User: The target is an Immunity protein 35 domain-containing protein from Collinsella.

Target sequence: MLTLEEAIKPILEEEAVDGYGPVCAYEGKYHWFVGFGFDGKMAPGDTPYAIDKETGKIDFFPIPFFLRGESPSAIELEMEKAHEVKIQ

Starting antibody Fv, with heavy (HC) and light (LC) chains each numbered sequentially: VH: EVQLVESGGGLVQPGGSLRLSCAASGFPIGPYWIHWVRQAPGKGLEWVASIFSGAGSTSYADSVKGRFTISADTSKNTAYLQMNSLRAEDTAVYYCARALYARTSSGVQTLLYYWGQGTLVTVSS VL: DIQMTQSPSSLSASVGDRVTITCRASQSDAGIYVAWYQQKPGKAPKLLIYSDSNLLSGVPSRFSGSRSGTDFTLTISSLQPEDFATYYCQQSGKTAPFTFGQGTKVELK

Folding the sequences together gives this model.
């Protein structure tokens, strides 16, 4: 299982922009849910990344109704039960 | 079950203040944007303000900047809209809404799927 | 900011009619998407369509959405009694403001 720090590292390397970084984090059963932004702020309407705790893959939140007849998605249900964790 | 319930509407004089509440259940509000959208009588929908309380991020429509303040209390799972210096044109039904989480390879969309019933604010002398 | 100009402001129609509602975005930005909402009197809006043309689960197939450039269209192929309502388009892609069209009231003739 990846730690939160290990999970966000690839995103920070890809987005090496001054002031950009994690601003909030939540722990689900299978994912880290991490919001990113500038100067501690998320852009309005942005959503957290869902990062697989085992693989580090970024899973997209499918709009539940893209998958017709399956709503809400498993990731959305997991996020609804996630708990806040501190970011250093 | 996701649910949003607005309260705190009422009759207020111009220049007065009012605080609206949006009580959420079925999800924790911290990791979600909560939006206020208002509708003047017989008029269309107008976005007012949004908060992502887990990151302390807020945004306001130009029509309310400096007069309205959006906030949240995650321990009560409730968002608030503090409305100061009220004007007649602020008369509306105020809805709170939560978007679906909609991050795809093509980007992020704000899709207001969960709505409360609304609370009426009347600004009149 | 992207303004959404919706037309017509109202229309009268009979059950079985084909109804078309148009929304025009003020700009042709990449990443602009339109959602459509239905609202009945005394109720909150209900999301019908997202990403211009995708129906939410449970929305009848008589509803459809399309896009041509900056023009977005909601079509009801055969109007039913429960479809008499006000319809709004919304710019749903970019960050705030999340602007709405002014609405189209569909009334029974």
């Amino acid at each position: 299982m990846l730690t939160l720090e290990e999970a966000i590292k690839p995103i920070l390397e890809e987005e090496a922009v001054d002031g950009y970084g994690p601003v909030c984090a939540y722990e689900g059963k299978y994912h880290w849910f991490v919001g990113f932004g500038f100067d501690g702020k998320m852009a309005p309407g942005d959503t957290p990344y869902a990062i697989d705790k085992e693989t580090g893959k970024i899973d997209f939140f499918p709009i539940p109704f893209f998958l017709r007849g399956e709503s809400p998605s498993a990731i959305e249900l997991e996020m609804e039960k996630a708990h806040e964790v501190k970011i250093q | 079950e996701v649910q949003l319930v607005e309260s705190g509407g009422g009759l207020v004089q111009p220049g007065g203040s009012l605080r609206l509440s949006c009580a959420a259940s079925g999800f924790p509000i911290g990791p979600y944007w909560i939006h206020w959208v208002r509708q003047a009588p017989g008029k269309g929908l107008e976005w007012v303000a949004s908060i992502f309380s887990g990151a302390g991020s807020t945004s306001y429509a130009d029509s309310v900047k400096g007069r309205f303040t959006i906030s949240a209390d995650t321990s009560k799972n409730t968002a608030y809209l503090q409305m100061n210096s009220l004007r007649a044109e602020d008369t509306a039904v105020y809805y709170c809404a939560r978007a679906l989480y909609a991050r795809t390879s093509s980007g992020v969309q704000t899709l207001l799927y969960y709505w409360g019933q609304g609370t009426l604010v009347t600004v009149s002398s | 900011d992207i303004q959404m100009t919706q037309s017509p402001s109202s229309l009268s129609a009979s059950v079985g009619d084909r109804v078309t509602i148009t929304c025009r975005a003020s700009q042709s930005d990449a990443g602009i998407y339109v959602a459509w909402y239905q609202q009945k009197p005394g109720k909150a809006p209900k999301l019908l369509i997202y990403s211009d043309s995708n129906l939410l689960s449970g929305v009848p197939s008589r509803f459809s959405g399309s896009r041509s450039g900056t023009d977005f269209t909601l079509t009801i192929s055969s109007l039913q009694p429960e479809d008499f309502a006000t319809y709004y388009c919304q710019q749903s892609g970019k960050t705030a403001p999340f602007t709405f069209g002014q609405g189209t009231k569909v009334e029974l003739k």

Reply: None of these binders has been made or assayed, so all structures and outcomes are predictions.

User: What does HC S57L do?

Reply: HC S57, in CDR-H2, hydrogen-bonds to the backbone of target M42. With leucine, predicted binding is far weaker. No reliable pose emerges. Leucine cannot form that side-chain bond, and its bulk may not fit so near the target backbone. The starting design remains the parent.

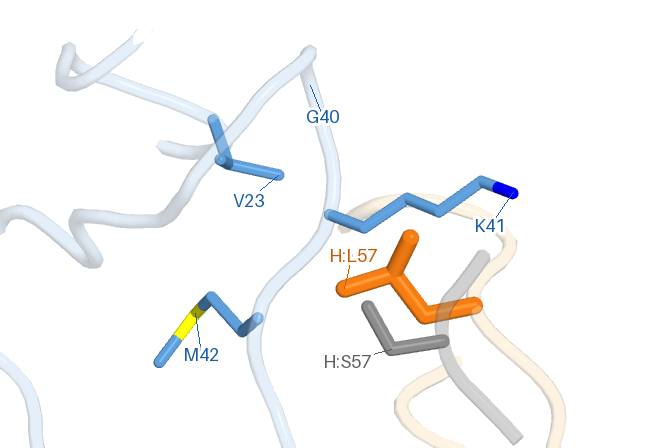
HC S57L beside target V23, G40, K41 and M42, with the old side chain gray, the new one orange and target residues blue. The close-ups each come from a single predicted structure, whose polar contacts are dashed; a bond that most other predictions lack is treated as absent in the text.

User: What about HC G54S with LC L55D?

Reply: HC G54 grazes target V23, C24 and Y26, while LC L55 has no stable contact. The candidate ranks about level, so the parent stays. HC S54 finds no lasting partner, and LC D55 meets target R68. Elsewhere, a gained contact with target P44 may offset losses that include the salt bridge from HC R98 to target E76.

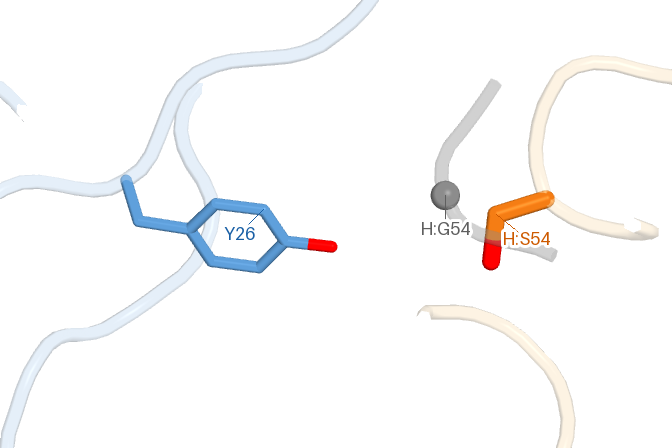
HC G54S with target Y26.

User: And HC R103S, in CDR-H3?

Reply: The arginine forms a salt bridge with target D46, hydrogen-bonds to T47 and lies against Y49 and F60. The modelled interface improves with serine, making this the new parent. HC S103 bonds to the backbone of target F61 through both its backbone and its hydroxyl. A small residue probably lets the two main chains approach each other.

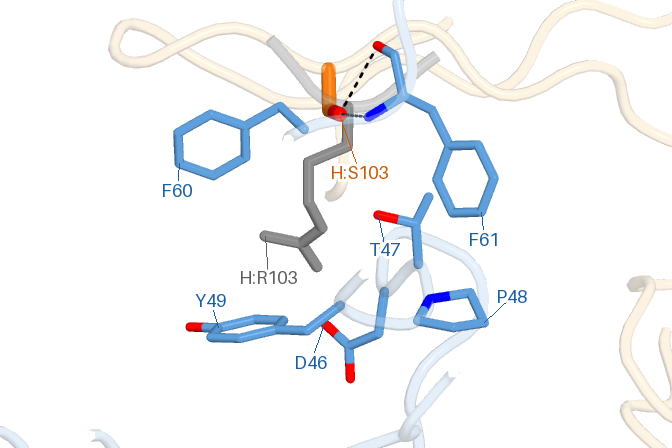
HC R103S among target D46, T47, P48, Y49, F60 and F61.

User: How does HC Y101I fare?

Reply: The tyrosine rests on target T47, P48 and M79. Predicted affinity is higher, and the change is kept. HC I101 contacts target G45 and T47, although HC S103 loses its bonds to target F61 and HC S59 leaves target P44. A compact, branched side chain may fit better, but the contacts alone do not explain the gain.

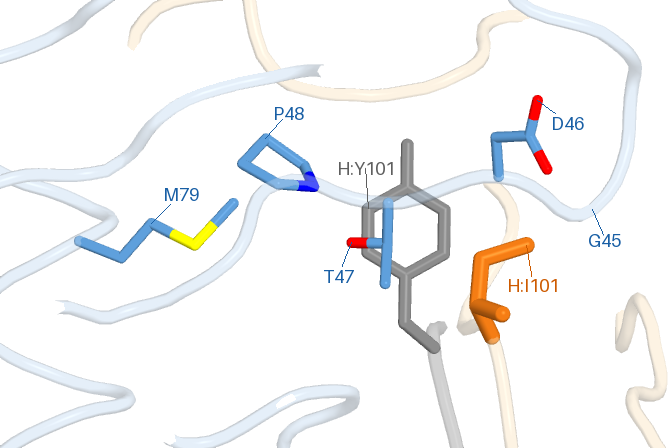
HC Y101I with target G45, D46, T47, P48 and M79.

User: What if HC I29V, G30S and I101Y come together?

Reply: HC I29 has no regular partner, HC G30 brushes target Y26, and HC I101 sits against target G45 and T47. This candidate ranks far lower and is dropped. HC V29 stays unengaged, HC S30 hydrogen-bonds to target Y26, and HC Y101 touches target T47. Some contacts return elsewhere, so added contacts need not mean improvement. Restoring tyrosine plausibly contributes, given the previous result, but its share is not isolated.

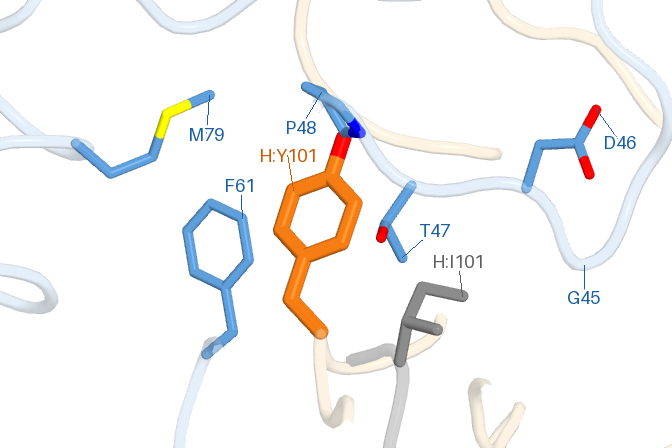
HC I101Y with target G45, D46, T47, P48, F61 and M79.

User: What happens with HC Y113G?

Reply: This CDR-H3 tyrosine leans on target F66. The modelled interface deteriorates sharply, and the parent stands. The complex has no dependable pose. Glycine removes the ring and adds flexibility, which may cost both the contact and the loop's shape.

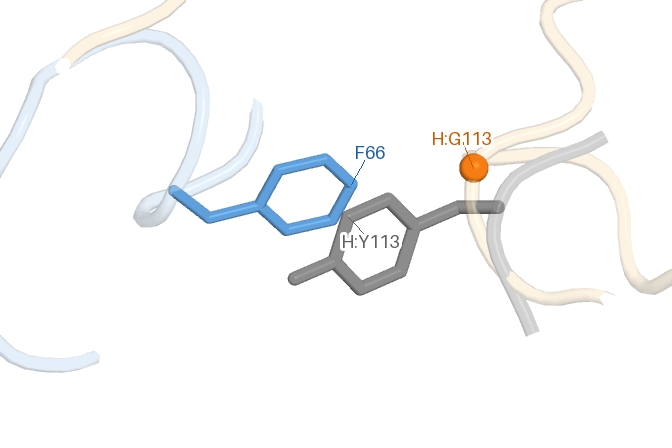
HC Y113G with target F66.

User: How about LC D29V and K94R?

Reply: LC D29, in CDR-L1, has no stable contact, and LC K94, in CDR-L3, only skims target P44 and D46. The predicted effect is positive, so both carry forward. LC R94 forms a salt bridge with target D46 and lies against G45, with a bond between their backbones. LC V29 finds no partner, making arginine the likelier contributor, though neither change is assessed alone.

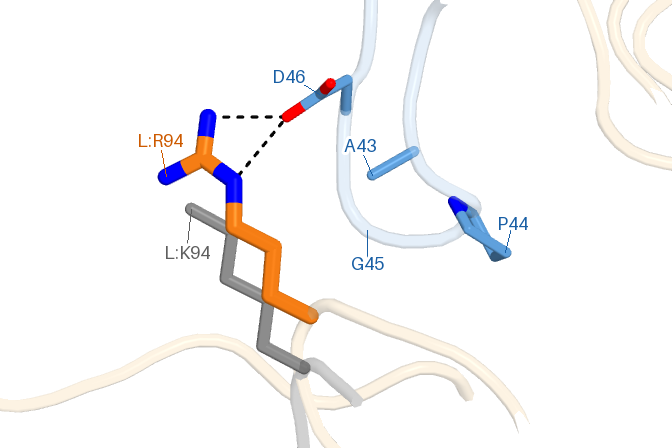
LC K94R near target A43, P44, G45 and D46.

User: What do HC P31K, F52Y and G54S do?

Reply: HC P31 touches target Y26 and M79, and HC F52 touches target C24, M42 and P48. HC G54 grazes target V23, C24, Y26 and E84. Predicted binding is stronger, and this becomes the parent.

The pose shifts. HC K31 stays against target Y26 and hydrogen-bonds to the backbones of M79, E80 and A82, at a helix end where exposed carbonyls should suit lysine. HC Y52 bonds to target Y26 and keeps M42, while HC S54 rests on Y26. HC Y32 trades some earlier contacts for bonds to target E76 and E80. This polar network probably helps, with credit belonging to the set.

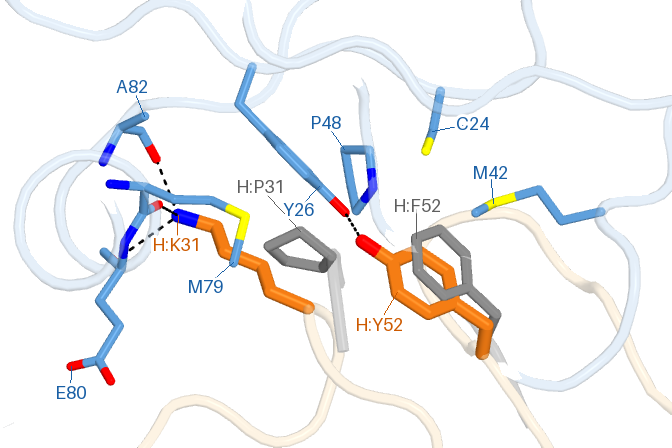
HC P31K and F52Y with target C24, Y26, M42, P48, M79, E80 and A82.

User: And LC F98K?

Reply: This CDR-L3 phenylalanine lies against target P44. Predicted affinity is essentially unchanged, and the parent is retained. Lysine bonds to the backbone of P44, and HC V108 gains contact with target D46. These may roughly compensate for the lost ring.

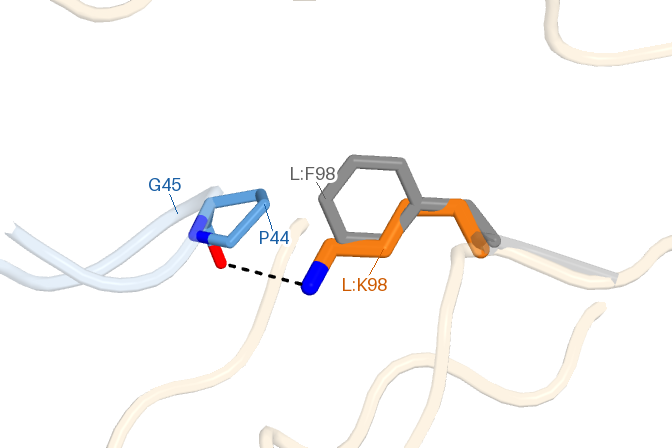
LC F98K with target P44 and G45.

User: What does HC Y113F do?

Reply: In this parent, HC Y113 hydrogen-bonds to the backbone of target R68. The ranking hardly moves, and the change is not adopted. Phenylalanine loses the bond and only brushes target F66. Set beside the glycine result, this suggests that the ring matters more than the hydroxyl.

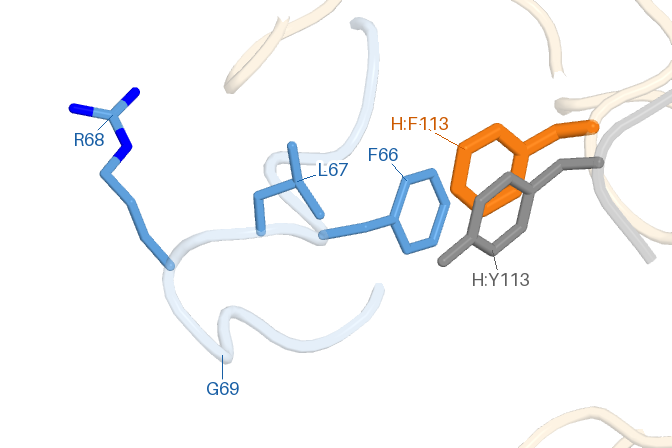
HC Y113F with target F66, L67, R68 and G69.

User: What follows from HC Y32K?

Reply: HC Y32, in CDR-H1, sits against target E76 and E80 and hydrogen-bonds to both. The predicted effect is strongly negative, so tyrosine stays. The candidate cannot be placed with confidence. Although lysine complements the glutamates in charge, the site seems to need the ring's shape, its positioned hydroxyl or both. The change removes them together, so it cannot show which matters more.

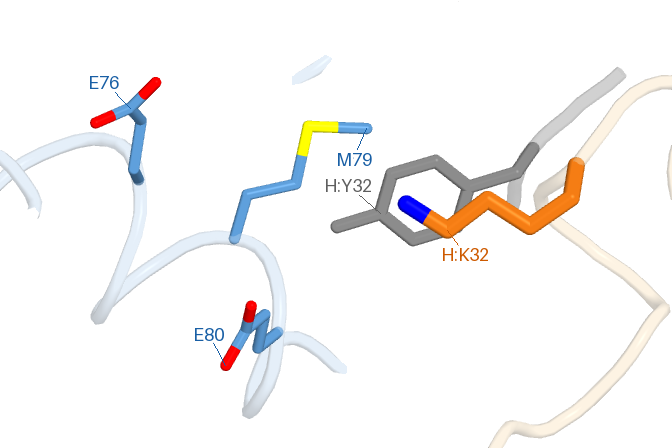
HC Y32K with target E76, M79 and E80.

User: What about HC G30L, W33N and Y113W?

Reply: HC G30 skims target Y26, and HC Y113 bonds to the backbone of target R68. HC W33 spans target M42 through G45 and bonds to the backbone of D46. Predicted binding is much weaker, and all are discarded. No trustworthy pose remains. Losing the broad tryptophan surface is a plausible cause, but added bulk at either other position could also interfere.

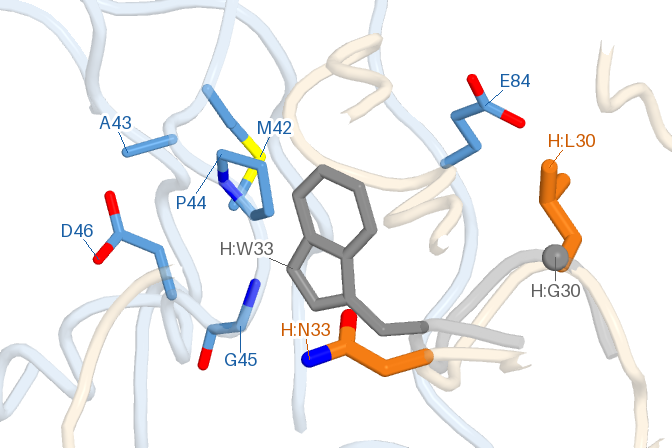
HC W33N and G30L, laid onto the parent's pose, with target M42, A43, P44, G45, D46 and E84.

User: And HC A99Q, A102Y and V108T, all in CDR-H3?

Reply: HC A99 lacks a stable partner, HC A102 touches target I63, and HC V108 touches target T47. The candidate ranks higher and becomes the parent. HC Q99 and T108 both hydrogen-bond to the backbone of target G45, while HC Y102 covers target P62 and I63. Other binder residues gain contacts with target F66, M79 and E80. Together, the changes probably satisfy backbone groups and bury more nonpolar surface.

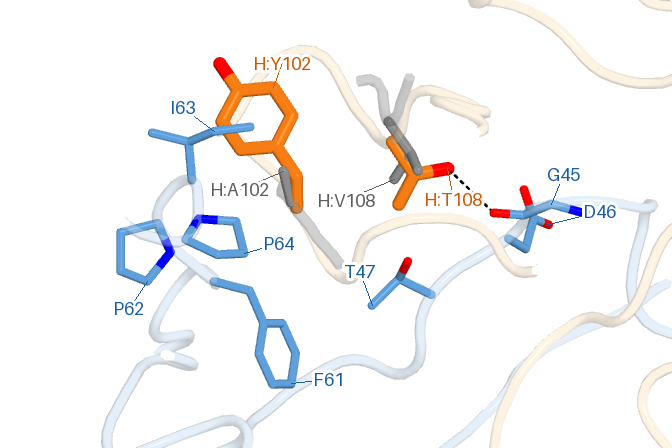
HC A102Y and V108T with target G45, D46, T47, F61, P62, I63 and P64.

User: How do HC A55S and LC S57R fare?

Reply: HC A55 contacts target C24 and M42, while LC S57 touches target F65 and bonds to the backbone of F66. The predicted effect is neutral, so neither is kept. HC S55 retains only target C24, and LC R57 only target F65. Contacts with target K41 and I63 also lapse elsewhere, and it is unclear why these losses cost so little.

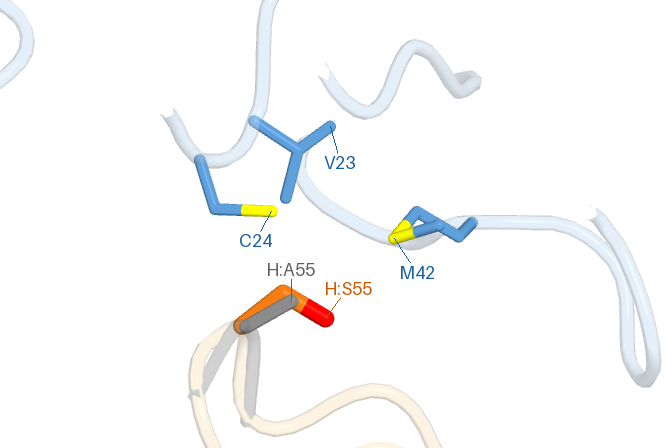
HC A55S with target V23, C24 and M42.

User: What of HC S103N and T110S with LC L56V?

Reply: HC S103 is again bonded to the backbone of target F61, HC T110 grazes target P44 and G45, and LC L56 rests on target I63 and F66. Predicted binding is about the same, leaving the parent in place. HC N103 keeps the bonds and adds target F60, HC S110 skims target G45, and LC V56 meets target L67. HC T108 gains bonds to target T47. Preserved backbone pairing may explain the tolerance.

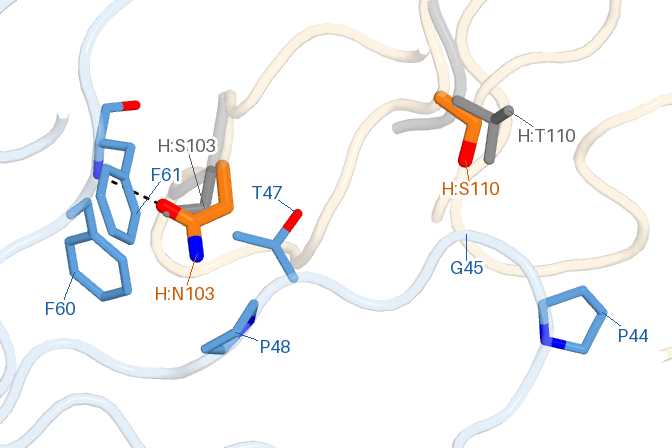
HC S103N and T110S with target P44, G45, T47, P48, F60 and F61.

User: What does HC S54E do?

Reply: The serine touches and hydrogen-bonds to target Y26. Predicted affinity holds steady, and serine stays. Glutamate keeps the bond but sits near target E84, where repulsion may cancel the contacts HC T108 gains with target D46 and T47.

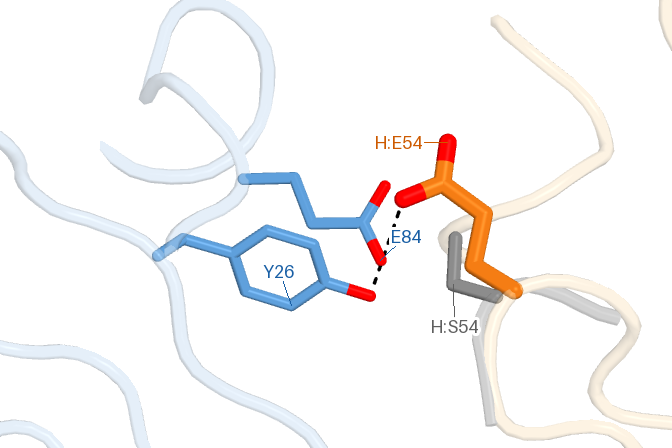
HC S54E with target Y26 and E84.

User: Which design is best overall?

Reply: The current parent ranks far higher than the start and has a confidently modelled interface. It carries HC P31K, F52Y, G54S, A99Q, Y101I, A102Y, R103S and V108T, plus LC D29V and K94R.

Its sequence: VH: EVQLVESGGGLVQPGGSLRLSCAASGFPIGKYWIHWVRQAPGKGLEWVASIYSSAGSTSYADSVKGRFTISADTSKNTAYLQMNSLRAEDTAVYYCARQLIYSTSSGTQTLLYYWGQGTLVTVSS VL: DIQMTQSPSSLSASVGDRVTITCRASQSVAGIYVAWYQQKPGKAPKLLIYSDSNLLSGVPSRFSGSRSGTDFTLTISSLQPEDFATYYCQQSGRTAPFTFGQGTKVELK

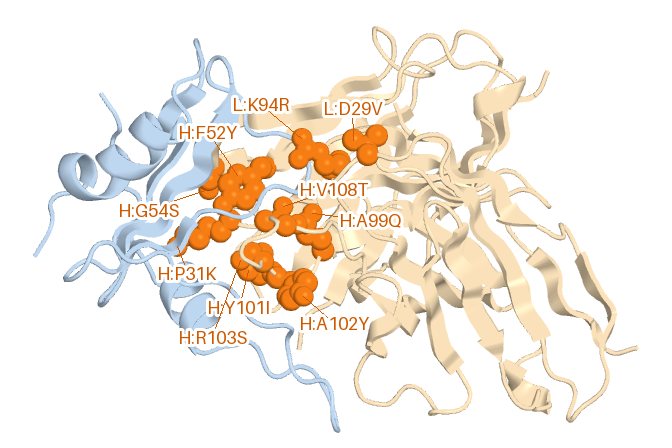
The final complex, with the target pale blue, the binder pale orange and side chains that differ from the start as orange spheres.

User: What does this target want from a binder?

Reply: The predictions favor hydrogen bonds to exposed target backbone, flanked by well-fitted nonpolar side chains. Along target M42 to T47, that means tryptophan at HC 33, serine at HC 57 and polar donors at HC 99 and 108. Around target F61 to F66, they favor serine or asparagine at HC 103, isoleucine over tyrosine at HC 101, and rings at HC 102 and 113. Near target Y26 and the acidic helix bearing E76 and E80, they favor lysine at HC 31 and tyrosines at HC 32 and 52. Several of these preferences rest on grouped changes.

The predictions argue against leucine at HC 57, arginine at HC 103, glycine at HC 113, and trading the HC Y32 ring for a positive charge.